# An antibody Fv against an anti-sigma regulatory factor

## The starting interface

The starting design is an antibody Fv that lies across several strands and adjoining loops of its target, an anti-sigma regulatory factor (Ser/Thr protein kinase) from Geodermatophilaceae. All structures and binding outcomes described here are computed, not measured.

Target sequence: MLDDSWPQKSPPGLRGDVWQWDLSSVAQLPTVRADLRRVLGDAPAVDTDESFEERFLLAFEELASNGLRHGGRPVRARVTATGDGWLIDVSDSLTERPPQPAIGRDPAQGGLGLLLTARLTSAHGWHVTAGRKHVWACCR

Starting design: VH: QVQLVQSGAEVKKPGASVKVSCKAFGYIFTHYYIHWVRQAPGQGLEWVGWINPFTGSTNYAQKFQGRVTMTRDTSISTAYMELSRLRSDDTAVYYCARELWYYEEDDDLYYWGQGTMVTVSS VL: DIQMTQSPSSVSASVGDRVTIACRASQSIGKNLNWYQQRPGKAPQLLIYAASSLQSGVPSRFSGSGSGTDFTLTINSLQPEDFATYYCQQIGSYPYTFGGGTKLEIK

Computed backbone of the complex, before any changes:
Amino acid sequence: MLDDSWPQKSPPGLRGDVWQWDLSSVAQLPTVRADLRRVLGDAPAVDTDESFEERFLLAFEELASNGLRHGGRPVRARVTATGDGWLIDVSDSLTERPPQPAIGRDPAQGGLGLLLTARLTSAHGWHVTAGRKHVWACCR
Amino acid sequence: QVQLVQSGAEVKKPGASVKVSCKAFGYIFTHYYIHWVRQAPGQGLEWVGWINPFTGSTNYAQKFQGRVTMTRDTSISTAYMELSRLRSDDTAVYYCARELWYYEEDDDLYYWGQGTMVTVSS
Amino acid sequence: DIQMTQSPSSVSASVGDRVTIACRASQSIGKNLNWYQQRPGKAPQLLIYAASSLQSGVPSRFSGSGSGTDFTLTINSLQPEDFATYYCQQIGSYPYTFGGGTKLEIK
């Protein structure tokens, strides 16, 4: 059985090139997606398949939307190109409110984005540090 | 080592504009926000805003909205703050500062430039 | 905007004393609070981030505590180099406001 929960743990190593955005509304996401396509297109491909960009952008947009809809301001997104792949980190100020992938409700009524993201990413989780909640996922 | 080097002191008349520069060394400029903070003589610190050097996006304190413009030139790792329609109460030391990353190891310090004195007098 | 009320505005103390500086936010900021030391004529320097985490190179006689709205900087066994002005700053909500400062003077 796959673990569809979003476990509380720190992400793996964070060293690499970094890009970040302050998010204020879902209306920004098309612009951020264009930035990310440029970032991915300029990065040397290490070990990616043809579906990687689509999976990455989907995971990013689900985490960003989750922060904007359910998190506290300011919402920040950070993408790190690590030696083993890519790390997505979306942070917000509501540290007492863990990510809720359909926990406590019917997945058909919402929360499918986090469940799908968990299955499309090689690792995922959340943690609190420096007074902020971070919801993160790794893509390979 | 991280270093932020600011442009020199400026003397301006009321109604003029000033543009302060902040050149970054020792790290990848686009990885960190640059904040601007000012301090009037004998007074406390006042946050002006930040710029994201990667996207060029900014956030200004409401008090400065409409008078401040923050820009950057990524080819020379330099951030700029321009303040227009200067008044005597804009006389202050203006600092740039690099934002801290909480995930990074202890060597990643929140670092300040040396400050730029801007004097507005008639 | 979140207002940061810092107290006292000044304190006189002797080398070896214990000093406590308070900072109160007008609404909850979690642990999104930094403390800075500023010596005369110098840029501020970060002492404590995330309310209680010491910046690298900061002596252990400095400590921070608190969450939500009430925060404290404590300096145990004051040294001559500790006579400076101290500021809190909230980073939980824009604009990132500072407290009014606490000037620590030698008695």
């Amino acid at each position: 059985m796959l673990d569809d929960s979003w476990p509380q743990k720190s992400p793996p190593g964070l060293r690499g090139d970094v890009w970040q955005w302050d998010l204020s509304s879902v209306a920004q996401l098309p612009t951020v997606r264009a930035d990310l396509r440029r970032v991915l297109g300029d990065a040397p491909a290490v070990d990616t398949d043809e579906s990687f960009e689509e999976r990455f952008l989907l995971a990013f947009e689900e985490l960003a939307s989750n922060g904007l809809r359910h998190g506290g301001r300011p919402v920040r997104a950070r993408v790190t190109a690590t030696g083993d792949g890519w790390l997505i980190d979306v942070s917000d100020s509501l540290t007492e409110r863990p990510p809720q992938p359909a926990i406590g409700r019917d997945p058909a009524q919402g929360g499918l984005g986090l469940l799908l993201t968990a299955r499309l990413t090689s690792a995922h989780g959340w943690h609190v540090t420096a007074g902020r909640k971070h919801v993160w996922a790794c893509c390979r | 080592q991280v270093q932020l080097v600011q442009s020199g002191a400026e003397v301006k008349k009321p109604g003029a504009s000033v543009k302060v520069s902040c050149k970054a060394f020792g790290y990848i400029f686009t990885h960190y926000y640059i904040h601007w903070v000012r301090q009037a003589p004998g007074q406390g610190l006042e946050w002006v805003g930040w710029i994201n050097p990667f996207t060029g996006s900014t956030n200004y304190a409401q008090k400065f909205q409409g008078r401040v413009t923050m820009t950057r030139d990524t080819s020379i790792s330099t951030a700029y703050m321009e303040l227009s329609r200067l008044r005597s109460d804009d006389t202050a030391v203006y600092y740039c500062a690099r934002e801290l990353w909480y995930y990074e190891e202890d060597d990643d310090l929140y670092y300040w430039g040396q400050g730029t004195m801007v004097t507005v007098s008639s | 905007d979140i207002q940061m009320t810092q107290s006292p505005s000044s304190v006189s103390a002797s080398v070896g004393d214990r000093v406590t500086i308070a900072c109160r936010a007008s609404q909850s900021i979690g642990k999104n609070l930094n403390w800075y030391q500023q010596r005369p004529g110098k840029a501020p320097q970060l002492l404590i981030y995330a309310a209680s985490s010491l910046q690298s190179g900061v002596p252990s006689r400095f400590s921070g505590s608190g969450s939500g709205t009430d925060f404290t900087l404590t300096i145990n066994s004051l040294q001559p180099e500790d006579f400076a002005t101290y500021y809190c700053q909230q980073i939980g909500s824009y604009p990132y406001t500072f407290g009014g400062g606490t000037k620590l003077e030698i008695k």

Residues are numbered sequentially along each chain, without an antibody numbering scheme. CDR-H1 and CDR-H2 follow the target strand from Asp17 to Asp22, while CDR-H3 reaches across to target Arg76, Arg78 and Asp89. VL meets the target loops bearing Pro74, Ala130 and Gly131.

Each step modifies the parent sequence, meaning the best design so far, and is judged against it.

## The patch around target Asp22 and Arg76

Step 1 combines VH Y33V with VL S93I, and the pair is predicted to diminish binding sharply. In the parent, VH Tyr33 rests against target Gln20, Asp22 and Arg76 and hydrogen-bonds to the Asp22 backbone, whereas VL Ser93 only grazes target Pro74. The variant cannot be placed reliably on the target. Valine's short reach and lack of a hydroxyl are plausible causes, but the two substitutions cannot be separated. Neither is kept.

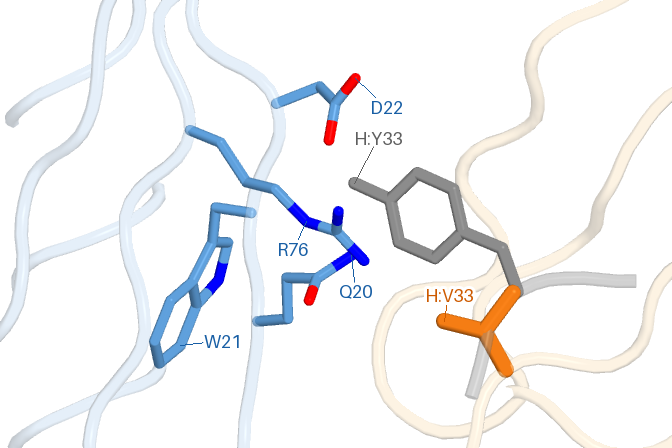
VH Y33V beside target Gln20, Trp21, Asp22 and Arg76, with the old side chain in gray, the new one in orange and target residues in blue. Only one of the repeated predictions is pictured each time, with dashes for its possible hydrogen bonds; a bond that most other predictions lack is treated as absent in the text.

Step 2, VL Y94D in CDR-L3, is far inferior by the score. VL Tyr94 hydrogen-bonds to target Asp22 and Arg76 and lies against Asp22 and Pro74. No dependable pose emerges for aspartate, which probably falls short of these partners while bringing negative charge near Asp22.

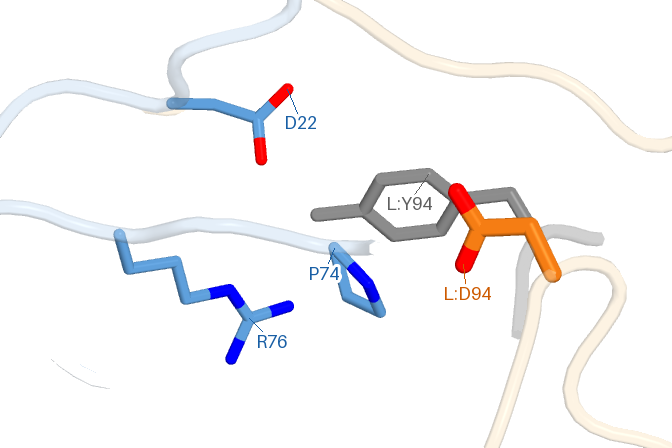
VL Y94D with target Asp22, Pro74 and Arg76.

Step 3 tries VL Y94S, which is predicted to diminish binding greatly. Serine retains a hydroxyl but holds it much closer to the backbone. Its contacts are uncertain, though the result suggests that the ring is needed to cover target Pro74 and deliver the hydroxyl to Asp22 and Arg76.

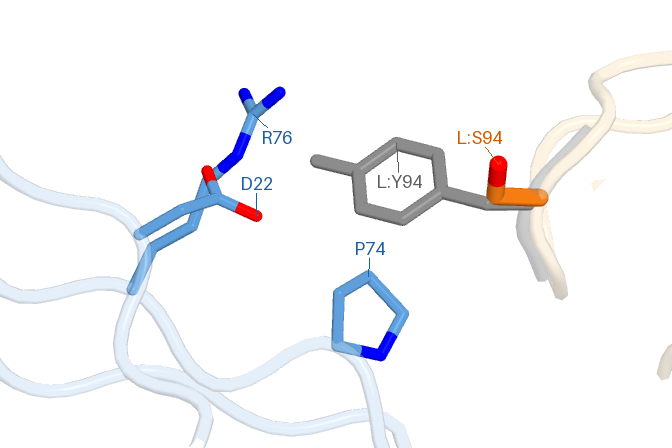
VL Y94S laid onto the parent's pose, near target Asp22, Pro74 and Arg76.

In step 4, VL Y94W proves far inferior by the score, and the model finds no convincing placement. Aromatic character alone therefore seems insufficient: tryptophan is bulkier than tyrosine and lacks the hydroxyl that can both donate and accept a hydrogen bond. VL Tyr94 stays.

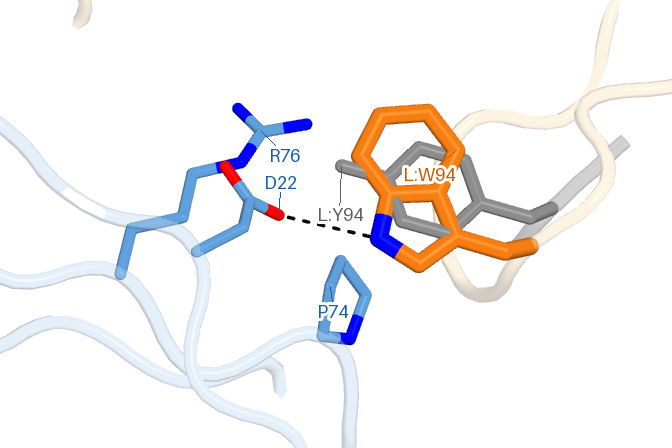
VL Y94W alongside target Asp22, Pro74 and Arg76.

## The target strands and their surroundings

Step 5 introduces VH W101E in CDR-H3 and is predicted to diminish binding severely. VH Trp101 lies against target Arg78, and an indole offers a broad surface well suited to arginine. Glutamate could in principle form a salt bridge, but no reliable complex supports one. Opposite charge appears to be a poor replacement for the ring.

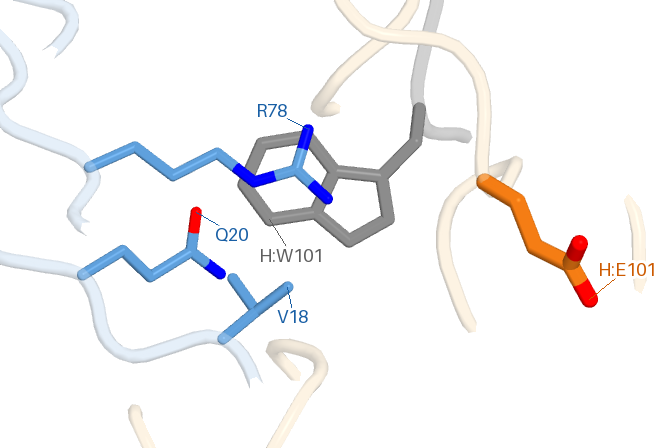
VH W101E superimposed on the parent's pose, with target Val18, Gln20 and Arg78.

Step 6, VH N52Q in CDR-H2, is greatly inferior by the score. VH Asn52 hydrogen-bonds to the backbone of target Gln20. Glutamine carries the same amide one methylene farther out, yet the variant has no well-defined pose. A strand backbone has little freedom to adjust, so side-chain length probably matters here.

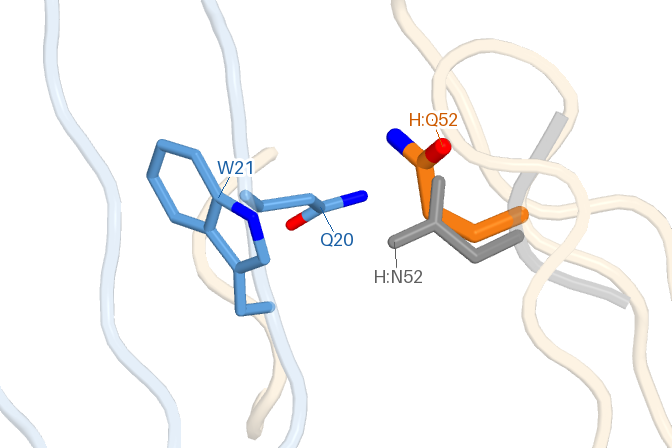
VH N52Q laid onto the parent's pose, beside target Gln20 and Trp21.

Step 7 makes VL Y96L in CDR-L3, a substitution predicted to diminish binding steeply. VL Tyr96 only brushes target Pro74 and Arg76, and leucine's position is unresolved, so the contacts do not explain so large an effect. The tyrosine may support neighbouring loops where VH and VL meet.

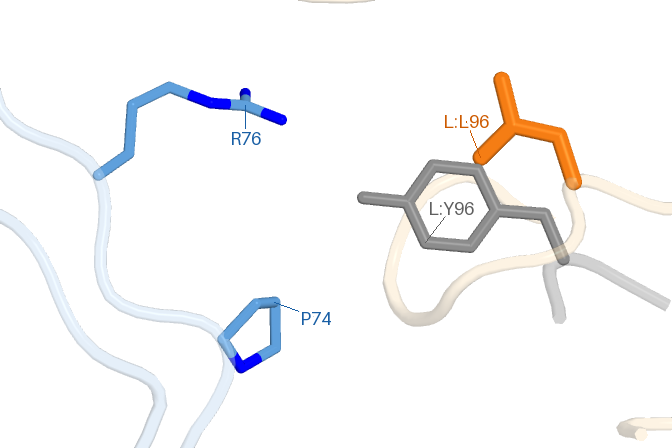
VL Y96L with target Pro74 and Arg76.

With VH F54V in step 8, the design is far inferior by the score. VH Phe54 extends from CDR-H2 to a hydrophobic patch formed by target Trp19 and Trp21 on the strand and Val39 on a helix. The variant yields no trustworthy arrangement. Valine is also hydrophobic, but presumably too small to span this patch.

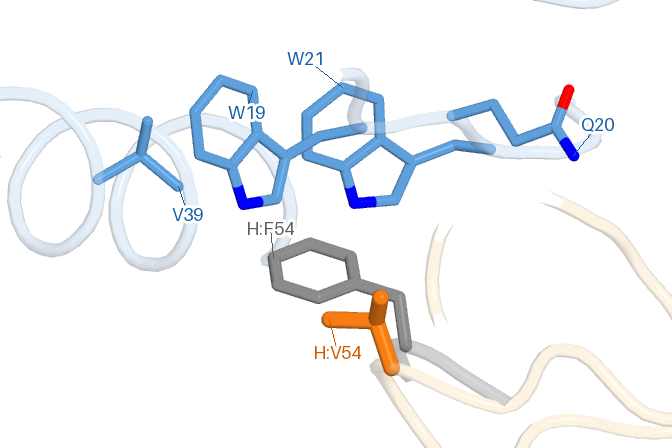
VH F54V overlaid on the parent's pose, with target Trp19, Gln20, Trp21 and Val39.

Step 9 pairs VH H31T with VH Y103L and is predicted to diminish binding greatly. VH His31 contacts target Asp17 and Val18, hydrogen-bonds to the Val18 backbone and bonds through its own backbone to Gln20. VH Tyr103 lies against target Leu14 and Asp89 and hydrogen-bonds to the latter, which a leucine side chain cannot do. With both changed and no secure pose, neither can be singled out.

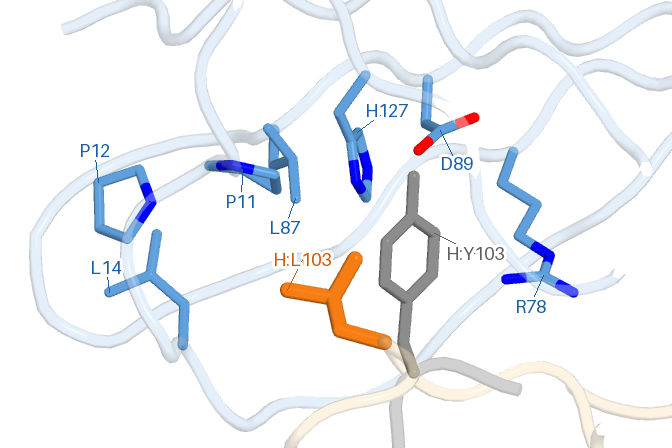
VH Y103L among target residues including Pro11, Leu14, Arg78, Leu87 and Asp89.

Step 10, VL N32H in CDR-L1, comes out far inferior by the score. VL Asn32 sits against target Gly131 and hydrogen-bonds to its backbone. Histidine's contacts cannot be assigned, but its larger, rigid ring may fit poorly so close to the loop. The parent sequence is still the starting design.

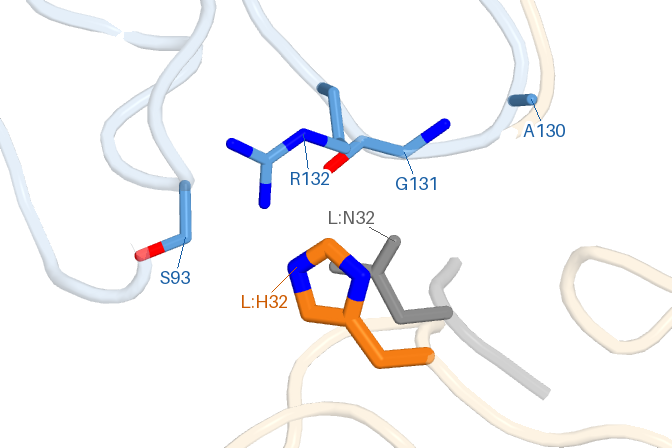
VL N32H near target Ser93, Ala130, Gly131 and Arg132.

## Polar and charged contacts across VH and VL

In step 11, VH N52E and VL Y94K together are predicted to diminish binding sharply. Both replace neutral hydrogen-bonding groups with charged ones, and no credible pose results. Glutamate cannot normally donate a hydrogen bond to the target Gln20 backbone, while lysine might suit target Asp22 but repel Arg76. Either change could account for the loss.

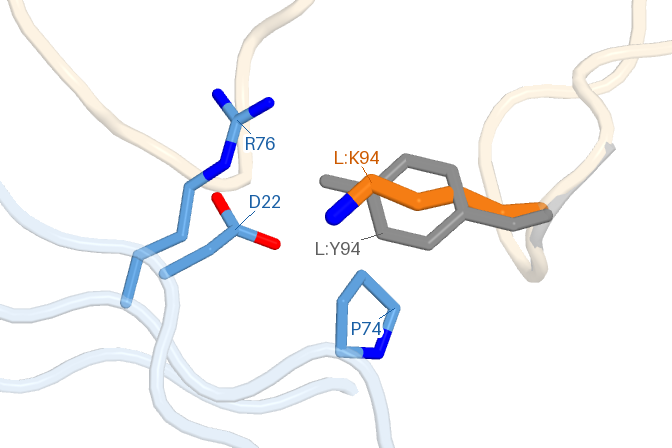
VL Y94K laid onto the parent's pose, with target Asp22, Pro74 and Arg76.

Step 12 makes VH Y33E in CDR-H1, and the variant is far inferior by the score. This isolates the position changed in step 1. Although neither variant can be positioned with confidence, both lack the ring that covers target Gln20, Asp22 and Arg76, suggesting a shared cause. Glutamate may also repel Asp22.

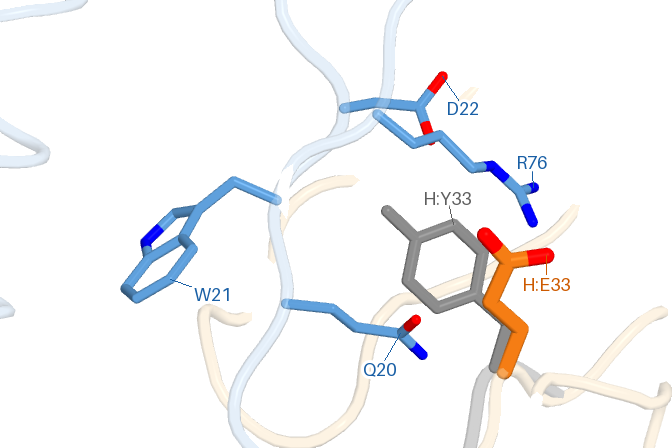
VH Y33E superimposed on the parent's pose, beside target Gln20, Trp21, Asp22 and Arg76.

Step 13 joins VH E105I to VL Y94H, a combination predicted to diminish binding severely. Isoleucine cannot keep the salt bridge from VH Glu105 to target Arg15, and histidine probably cannot match tyrosine's reach to target Asp22 and Arg76. The new contacts are unknown. Because VL Tyr94 is sensitive on its own, this step says little about VH Glu105.

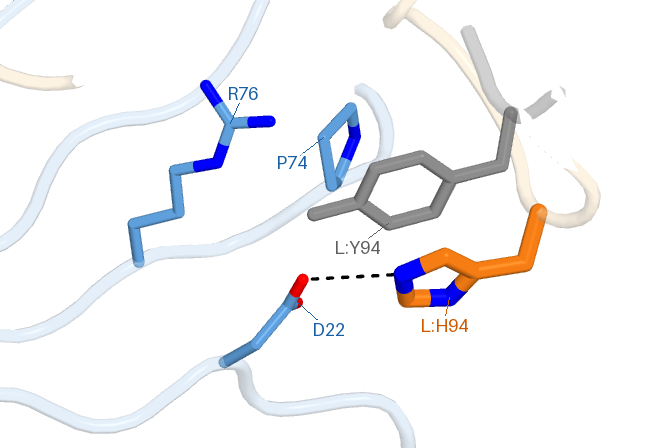
VL Y94H with target Asp22, Pro74 and Arg76.

Step 14 introduces VL G92R in CDR-L3 and is predicted to boost binding. Glycine only skims target Arg73, Pro74 and Ser93. Arginine lies against target Ser93, hydrogen-bonds to its backbone and forms a salt bridge with Glu96. Elsewhere, VL Tyr49 gains contact with target Ala130. The likely benefit is that a long polar side chain engages surface that glycine cannot reach. This variant becomes the parent sequence.

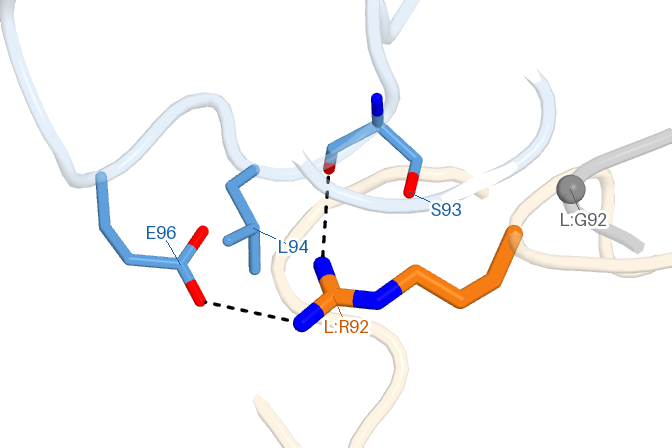
VL G92R with target Ser93, Leu94 and Glu96.

## The second CDRs and the flanks of the site

Step 15, VH W50D in CDR-H2, is far inferior to the new parent by the score. VH Trp50 rests against target Asp22. The variant settles into no reliable pose, plausibly because aspartate removes a broad packing surface and sets one carboxylate near another. Tryptophan is retained.

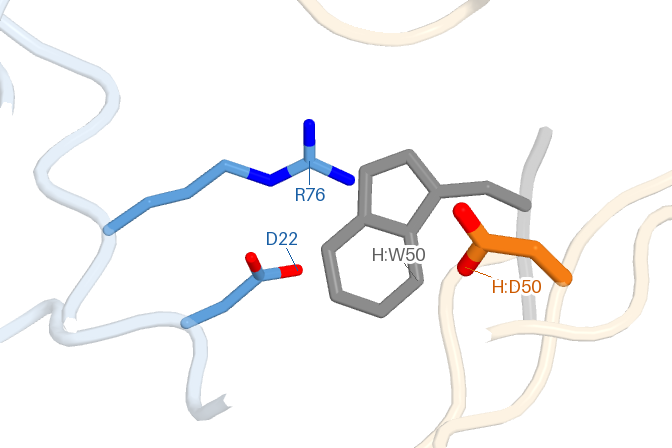
VH W50D beside target Asp22 and Arg76.

Step 16, VL Y49Q in the framework just before CDR-L2, is superior by the score. Glutamine touches target Ala130 as tyrosine does in the parent, while VH Tyr103 loses a contact that it makes there with target Arg78. These contacts do not explain the improvement. The substitution joins VL G92R in the parent sequence.

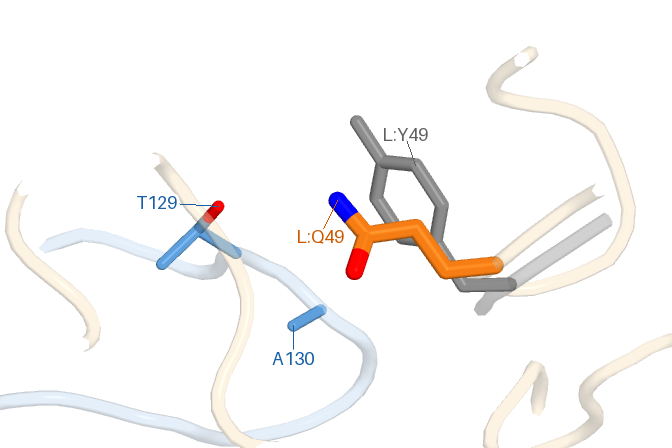
VL Y49Q with target Thr129 and Ala130.

Step 17 combines VH H31S with VL S93D, and the pair is predicted to boost binding. VH Ser31 gives up histidine's packing against target Asp17 and Val18 but keeps the bond from its own backbone to Gln20. It also hydrogen-bonds to the Val18 backbone, an interaction absent from the immediate parent. VL Asp93, like the serine it replaces, scarcely meets target Pro74.

Nearby, VL Arg92 loses its salt bridge to target Glu96, gains hydrogen bonds to target Ser93 and the Arg73 backbone, and settles against that serine. VL Gln49 loses contact with target Ala130. The added hydrogen bonds may outweigh the losses, but neither substitution can be credited alone. Both are kept.

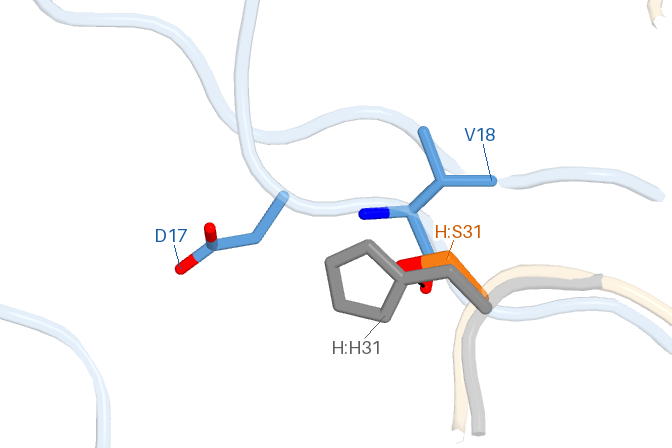
VH H31S beside target Asp17 and Val18.

## The interface as a whole

The best design carries VH H31S with VL Y49Q, G92R and S93D. It is far superior to the starting design by the score, and its interface is predicted with moderate confidence.

Final design: VH: QVQLVQSGAEVKKPGASVKVSCKAFGYIFTSYYIHWVRQAPGQGLEWVGWINPFTGSTNYAQKFQGRVTMTRDTSISTAYMELSRLRSDDTAVYYCARELWYYEEDDDLYYWGQGTMVTVSS VL: DIQMTQSPSSVSASVGDRVTIACRASQSIGKNLNWYQQRPGKAPQLLIQAASSLQSGVPSRFSGSGSGTDFTLTINSLQPEDFATYYCQQIRDYPYTFGGGTKLEIK

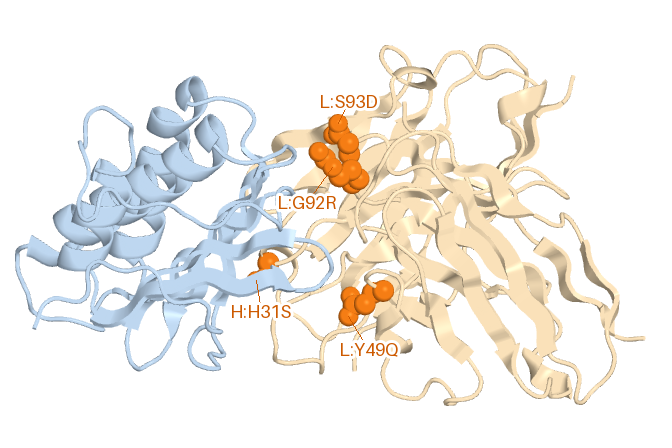
The whole final complex, with the target in pale blue, the binder in pale orange and side chains that differ from the start as orange spheres.

The predictions favor a binder that covers this target's strands with large aromatic side chains, even where the surface is charged. Tyrosines at VH 33 and VL 94 combine packing with hydrogen bonding around target Asp22 and Arg76. Tryptophans at VH 50 and VH 101 cover target Asp22 and Arg78 respectively, and VH Phe54 meets target Trp19 and Trp21. Where the target offers backbone, at Gln20 and Gly131, the short amides of VH Asn52 and VL Asn32 are preferred. VL Tyr96 is favored despite its slight contact, while the evidence for VH Tyr103 and Glu105 comes only from paired substitutions.

Around this core, the predictions favor arginine at VL 92 to reach the target loops, glutamine at VL 49, and serine at VH 31 together with aspartate at VL 93. They disfavor shrinking the central aromatics, exchanging them for acidic residues, enlarging the backbone-binding asparagines, or replacing VL Tyr94 even with another ring.